Interviewer: The target is a carboxypeptidase-like regulatory domain-containing protein from an unclassified Empedobacter.

Target sequence: MNKKLYSLKKIFFLTALFGGTFLFAQTKVTGTVEDVNGPIDQATVNVKGTNITTTTDADGLYQLTLEPGKYEIIVSKIGEPTTTQTINVLDENEISLDFFLQSIRILILAKSF

Starting minibinder: SIKARYLEIKRKEFSRDQLEYIREFAKLYLEYLRRAEEFMERRVARRPTEDNIEELEEIREDIYYAELMLEYVEEKLEELD

Here is the predicted structure of the unmutated complex.
């Protein structure tokens, strides 16, 4: 009579089956950072109010991993104004979010007239 | 706004040096705006939301007035030569 052993095998099998499909609600947020000169290397991409940060590579590409929620994503480059976008992460596997940065030089010139 | 600045420039008289300054600004700003337009065209193509379409239209309006400003200033500089 293997009724008790059979039950334990069923429980283990079901646990292993669903355990293999266990989902963490995490979303990959990727994109580019550009300005008038093209892609920006080493721009800082930060989630406001958190320690979550990354930098862009030589192609201006970045990646963050976020749980569901609403976020403000801040992009900064030394000597330039910051740029912010708000995203709402639901249950997507991946979100694309691209940035085009303003130029401080143009802002300075605009103040003269 | 660039429209407001363009209209204000047409109401005033400027020296050659001031006109050259405005020309430099208009050239740099137009270059920025055309790159921003290209960026937003890609974004609208991928996600044609109302907000994205409105932002692209605002950039295009700014391009229009930046081009008018540059044309005006170049005409005024030519009159001085």
């Amino acid at each position: 009579m293997n009724k008790k052993l059979y039950s334990l095998k069923k429980i283990f099998f079901l646990t292993a089956l669903f355990g293999g499909t266990f989902l963490f609600a995490q979303t990959k947020v990727t994109g580019t950072v550009e300005d008038v000169n093209g892609p920006i290397d080493q721009a800082t991409v930060n989630v406001k109010g958190t320690n979550i940060t990354t930098t862009t590579d030589a192609d201006g590409l970045y990646q963050l991993t976020l749980e569901p929620g609403k976020y403000e994503i801040i992009v900064s480059k030394i000597g330039e104004p910051t740029t912010t976008q708000t995203i709402n992460v639901l249950d997507e596997n991946e979100i694309s979010l691209d940035f085009f940065l303003q130029s401080i030089r143009i802002l300075i010139l605009a103040k003269s007239f | 706004s660039i429209k407001a600045r363009y209209l204000e420039i047409k109401r005033k008289e400027f020296s050659r040096d001031q006109l050259e300054y405005i020309r430099e600004f208009a050239k740099l700003y137009l270059e920025y705006l055309r790159r921003a337009e290209e960026f937003m065209e890609r974004r609208v193509a991928r996600r044609p939301t109302e907000d994205n379409i409105e932002e692209l239209e605002e950039i295009r309006e700014d391009i229009y007035y930046a081009e008018l400003m540059l044309e005006y200033v170049e005409e005024k500089l030519e009159e001085l030569d």

Designer: Every structure and outcome here is computed, and none rests on a binding measurement.

Interviewer: The first variant pairs R35Y with R46M on the binder's second helix. R35 lies against target V36 and F100, while R46 hydrogen-bonds to target S96 and forms a salt bridge with D98. What happens?

Designer: Computed binding goes down, and the variant has no reliable placement on the target. Methionine cannot form a salt bridge, which may matter, but either mutation could be responsible.

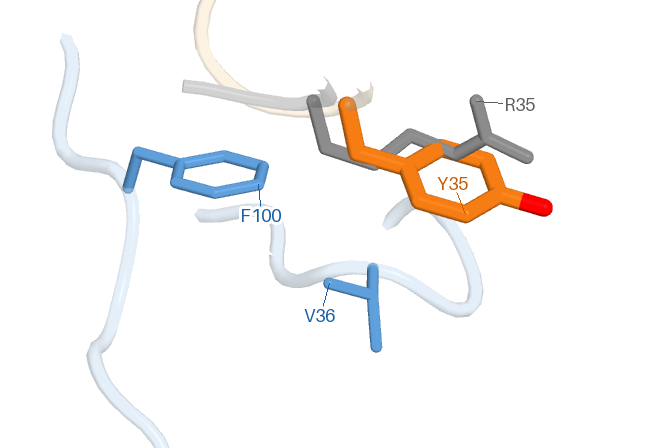
R35Y beside target V36 and F100, with the old side chain gray, the new one orange and target residues blue. Here and below, any dashes link polar atoms that lie close in one sampled model; the text goes by what most predictions agree on, which may be fewer bonds.

Interviewer: What about Y32V? In the same helix, Y32 touches target V36, F100, Q102 and I106.

Designer: It scores below the reference, still the starting design, and its docking is uncertain. Valine is probably too short to span this patch, and its branching near the backbone suits helices poorly.

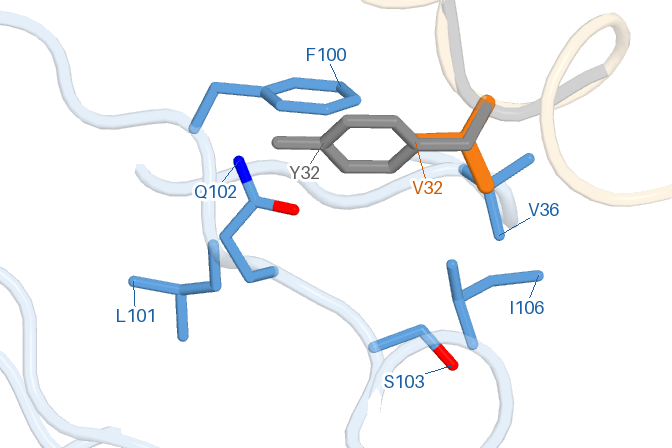
Y32V with target V36, F100, Q102 and I106.

Interviewer: M69I changes a third-helix residue that has no consistent contact with the target.

Designer: The calculation disfavors it and finds no dependable binding position. The contacts don't explain this.

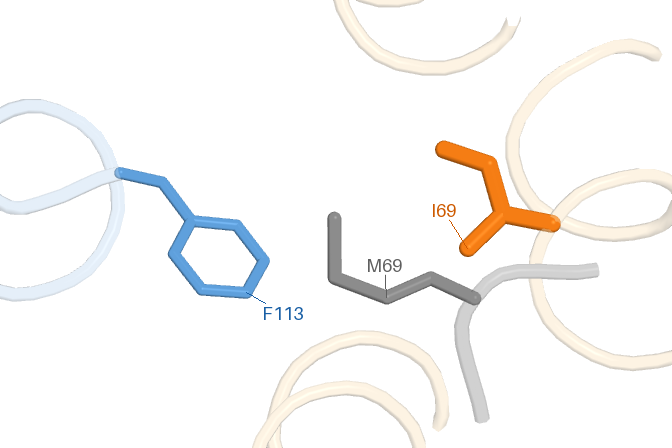
M69I with target F113.

Interviewer: F39G removes a second-helix ring that rests on the target's D98, F99 and F100 loop.

Designer: That variant is expected to be a weaker binder, with no well-defined complex. Glycine offers no side chain to cover the loop and may also loosen the helix.

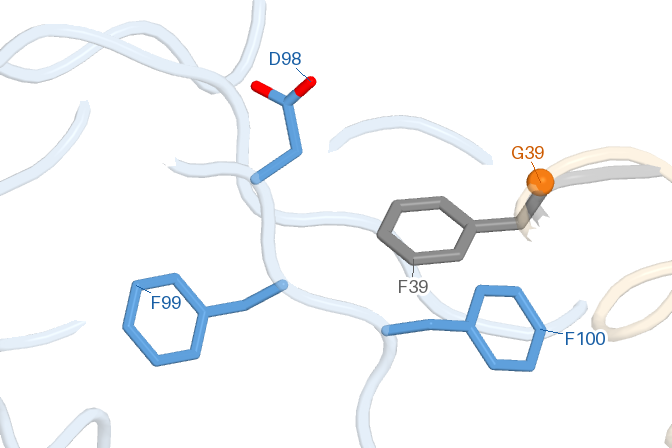
F39G superposed on the reference complex, with target D98, F99 and F100.

Interviewer: And L28Y, where the second-helix leucine leans on target R105?

Designer: Computed binding is essentially unchanged. Tyrosine keeps that contact and reaches target L109 too, so there seems to be room for a ring but little reward. The reference keeps leucine.

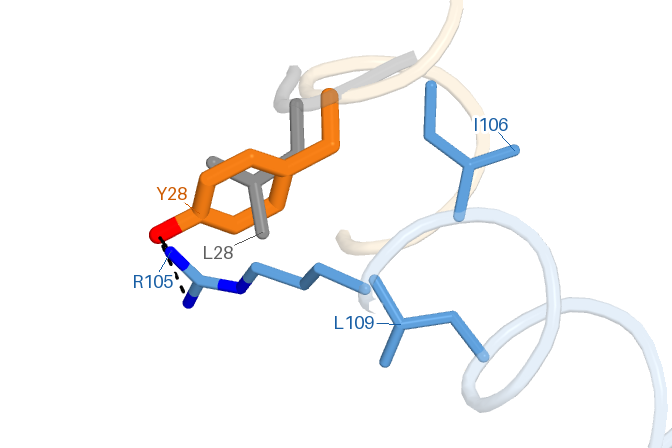
L28Y with target R105, I106 and L109.

Interviewer: Next come R5W and Y32M together. R5, in the first helix, touches target A110 and F113 and hydrogen-bonds to their backbone. Y32 covers target V36, F100, Q102 and I106.

Designer: The pair is computed to be unfavorable, and no trustworthy arrangement emerges. Tryptophan may be unable to replace arginine's backbone bonds, but its effect can't be separated from methionine's.

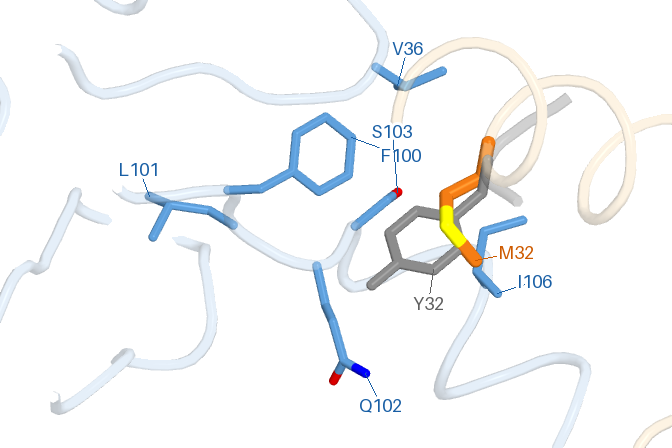
Y32M with target V36, F100, Q102 and I106.

Interviewer: What if R5K alone replaces that arginine on target A110 and F113?

Designer: Computed binding goes up, and this becomes the reference. Lysine keeps the packing and the backbone hydrogen bonds to both residues. A positive group plausibly suits the exposed carbonyls at the end of the target's helix, though the contacts don't show why lysine has the edge.

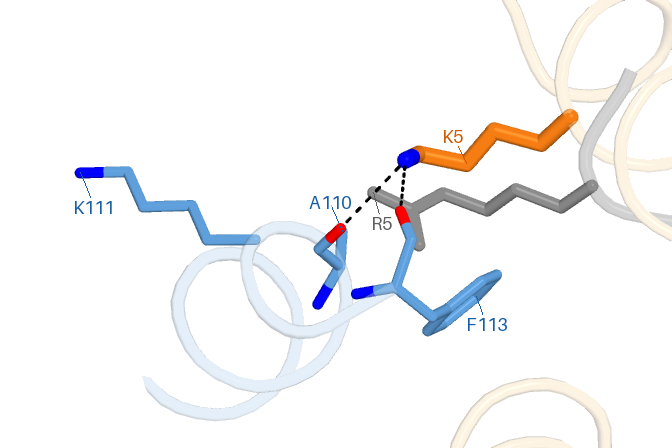
R5K with target A110, K111 and F113.

Interviewer: E41Q removes a charge from a second-helix position with no lasting target contact.

Designer: It scores level with the reference and isn't kept. Glutamine doesn't engage the target either. Elsewhere, binder R47 loses a hydrogen bond to the backbone of target S96, at no apparent cost.

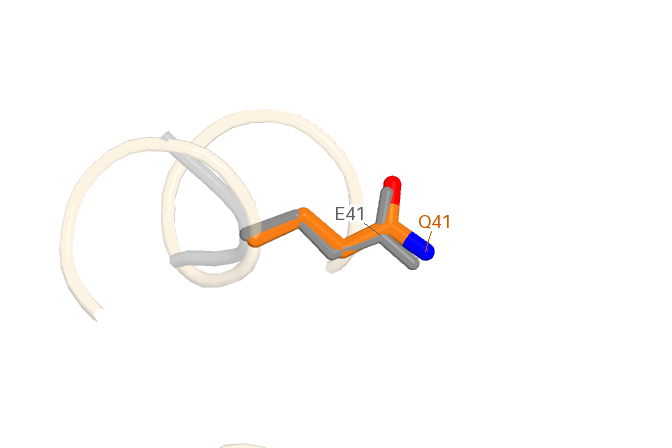
E41Q, with no target residue close enough to be drawn.

Interviewer: Consider R35I with R47L. R35 sits on target V36 and F100, and R47, in a binder loop, makes that backbone bond to S96.

Designer: This scores far below the reference, and the binder can't be placed with confidence. Two long, charged side chains become shorter and nonpolar, perhaps costing both reach and hydrogen bonding. Neither is changed alone, so the cause stays open.

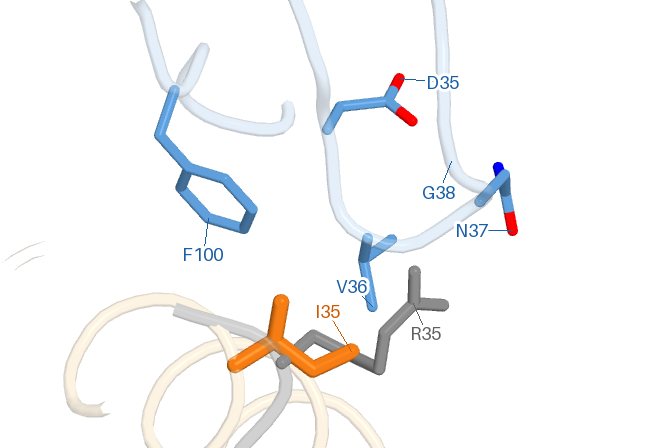
R35I with target D35, V36, N37, G38 and F100.

Interviewer: How does R43Q fare? This second-helix arginine hydrogen-bonds to the backbone of target D98.

Designer: It is favored by the calculation and joins K5 in the reference. Glutamine both hydrogen-bonds to D98 and rests against it. The shorter, neutral side chain may fit more closely, even though a positive charge would seem the obvious partner for aspartate.

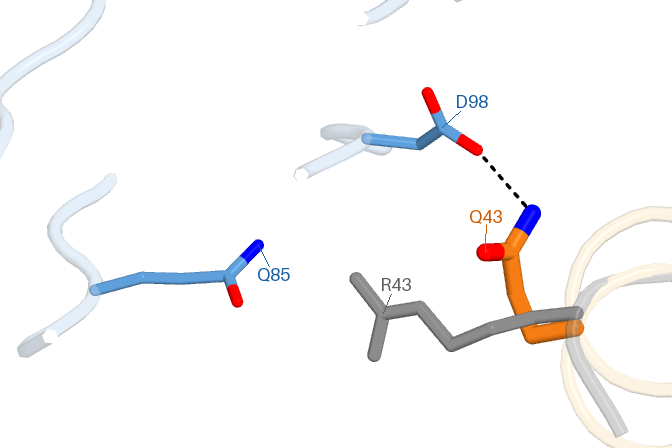
R43Q with target Q85 and D98.

Interviewer: Now F25Y and A36L, both in the second helix. F25 meets target L109, A110 and F113, and A36 touches target F100.

Designer: The variant is expected to be a stronger binder, so both mutations carry forward. Y25 and L36 keep those partners, while binder M69 loses a contact it has with target F113 in the preceding reference. Leucine may bury more of F100 while tyrosine preserves the aromatic packing, but the gain belongs to the pair.

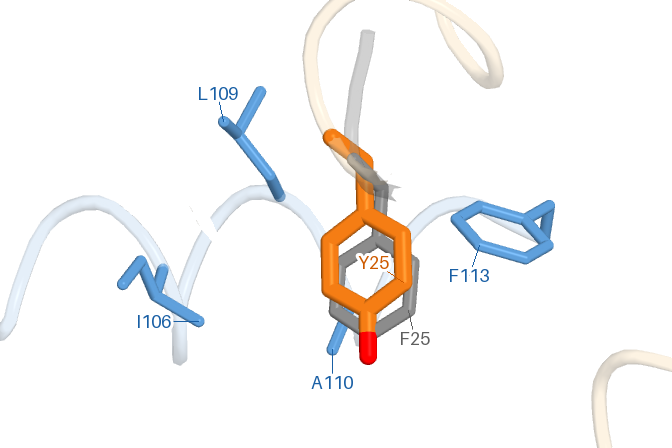
F25Y with target I106, L109, A110 and F113.

Interviewer: Then I9V with Y21I. First-helix I9 contacts target F113. Second-helix Y21 lies against target L109, S112 and F113, and hydrogen-bonds to S112.

Designer: Together they are computed to be favorable, and the reference takes both. V9 still meets F113, but I21 only grazes the tyrosine's former partners, and binder K5 loses its bond to the F113 backbone. These losses don't explain the improvement, and neither mutation can be credited alone.

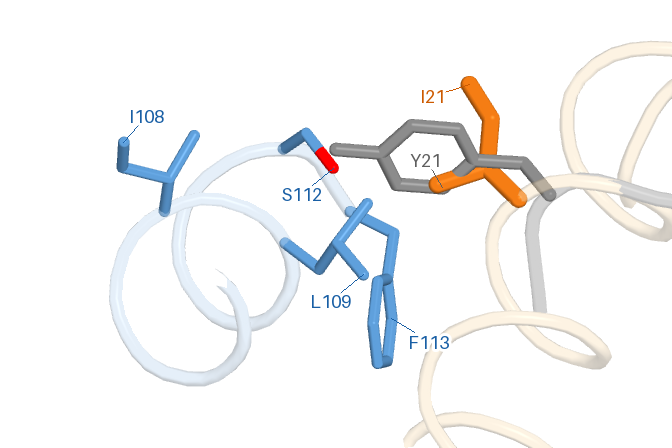
Y21I with target I108, L109, S112 and F113.

Interviewer: R46K alters the residue that forms a salt bridge with target D98.

Designer: The calculation is about neutral, so arginine stays. Lysine makes the same bridge, suggesting that either positive side chain can serve here.

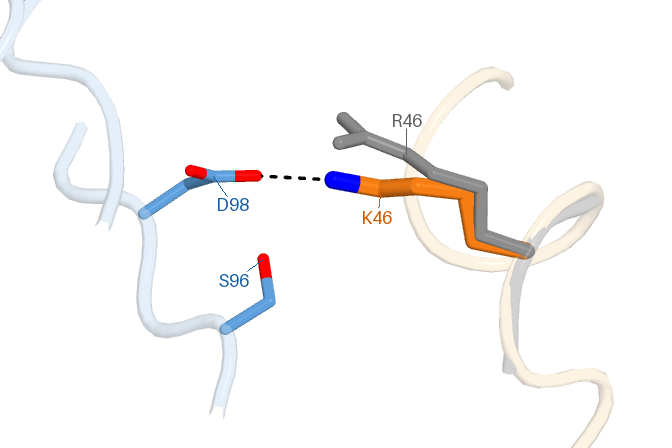
R46K with target S96 and D98.

Interviewer: What of L36Y with F39A? L36 rests on target F100, and F39 now spans target E34, D98, F99 and F100.

Designer: Computed binding goes down sharply, and the binder shifts position. Y36 merely brushes target Q85, and A39 hardly reaches D98. Binder R42 swaps its salt bridge from target E34 to D98, while binder R35 leaves V36 and pairs with E34. Binder Y32 trades target I106 for L101. Losing both nonpolar contacts with F100 may unseat the helix, though the mutations' shares are unknown.

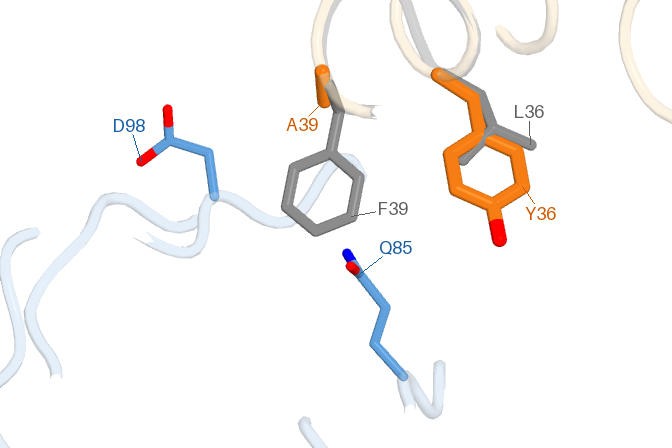
L36Y and F39A, with the reference superposed on the variant, beside target Q85 and D98.

Interviewer: Y32Q replaces the tyrosine that currently touches target F100, Q102 and I106.

Designer: Computed binding holds roughly steady, and tyrosine is retained. Glutamine keeps all three partners and adds a hydrogen bond to the backbone of target S103. Set beside valine, albeit in an earlier reference, this suggests that reach matters more than a ring.

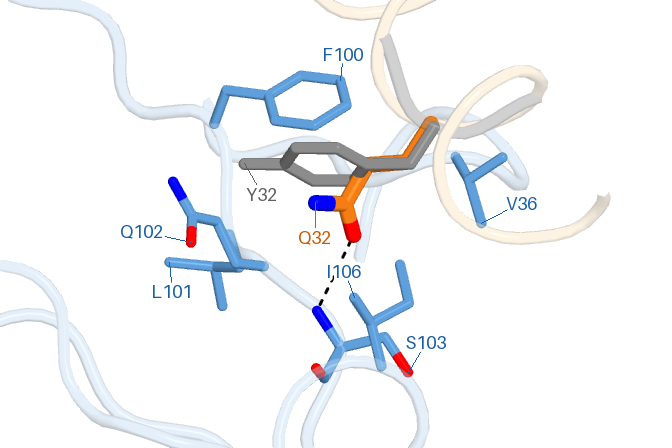
Y32Q with target F100, Q102, S103 and I106.

Interviewer: And E8M with F39V? E8, in the first helix, has no regular target contact, while F39 covers target E34 and D98 through F100.

Designer: The pair scores about even with the reference and isn't adopted. M8 reaches target F113, while V39 touches only D98. Binder Y32, Q43 and R47 gain contacts with target L101, L97 and N88, respectively. Binder R35, L36 and R42 lose theirs with target V36, F100 and E34. Gains may offset losses, so this doesn't show that F39V alone is harmless.

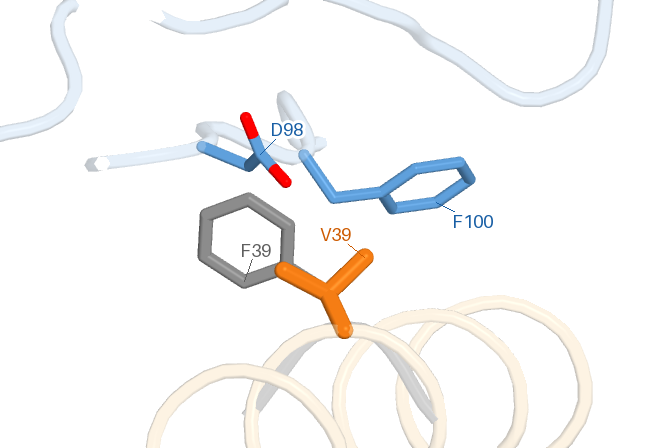
F39V, with the reference superposed on the variant, beside target D98 and F100.

Interviewer: Which design comes out best overall?

Designer: The one carrying R5K, I9V, Y21I, F25Y, A36L and R43Q. It is expected to be a much stronger binder than the start, and its interface is predicted with confidence.

Final sequence: SIKAKYLEVKRKEFSRDQLEIIREYAKLYLEYLRRLEEFMERQVARRPTEDNIEELEEIREDIYYAELMLEYVEEKLEELD

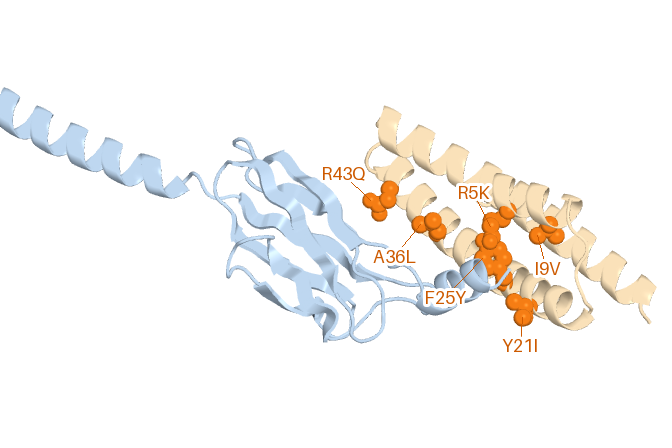
The final complex, with the target pale blue, the binder pale orange and side chains that differ from the start as orange spheres.

Interviewer: What does this target want from a binder?

Designer: The predictions favor a long helix covering two largely nonpolar patches, with polar contacts at the edges. On the target's helix and tail, I106, L109, A110 and F113 are covered by binder V9, I22, Y25, L28 and Y29. Lysine is preferred to arginine at binder position 5, where it bonds to the target backbone, and binder E24 pairs with target R105.

The other patch centers on target F100, met by binder Y32, R35, L36 and F39. Position 32 appears to need reach, from tyrosine or glutamine, and the best design has leucine at 36 and an aromatic ring at 39. Nearby, binder R42 pairs with target E34, while target D98 is served by glutamine at binder position 43 and either arginine or lysine at 46.

The calculation disfavors valine at 32, glycine at 39 and isoleucine at 69. It also argues against L36Y with F39A, R5W with Y32M, and replacing R35 together with R46 or R47 by the uncharged residues tried. Extra contacts alone don't guarantee better predicted binding.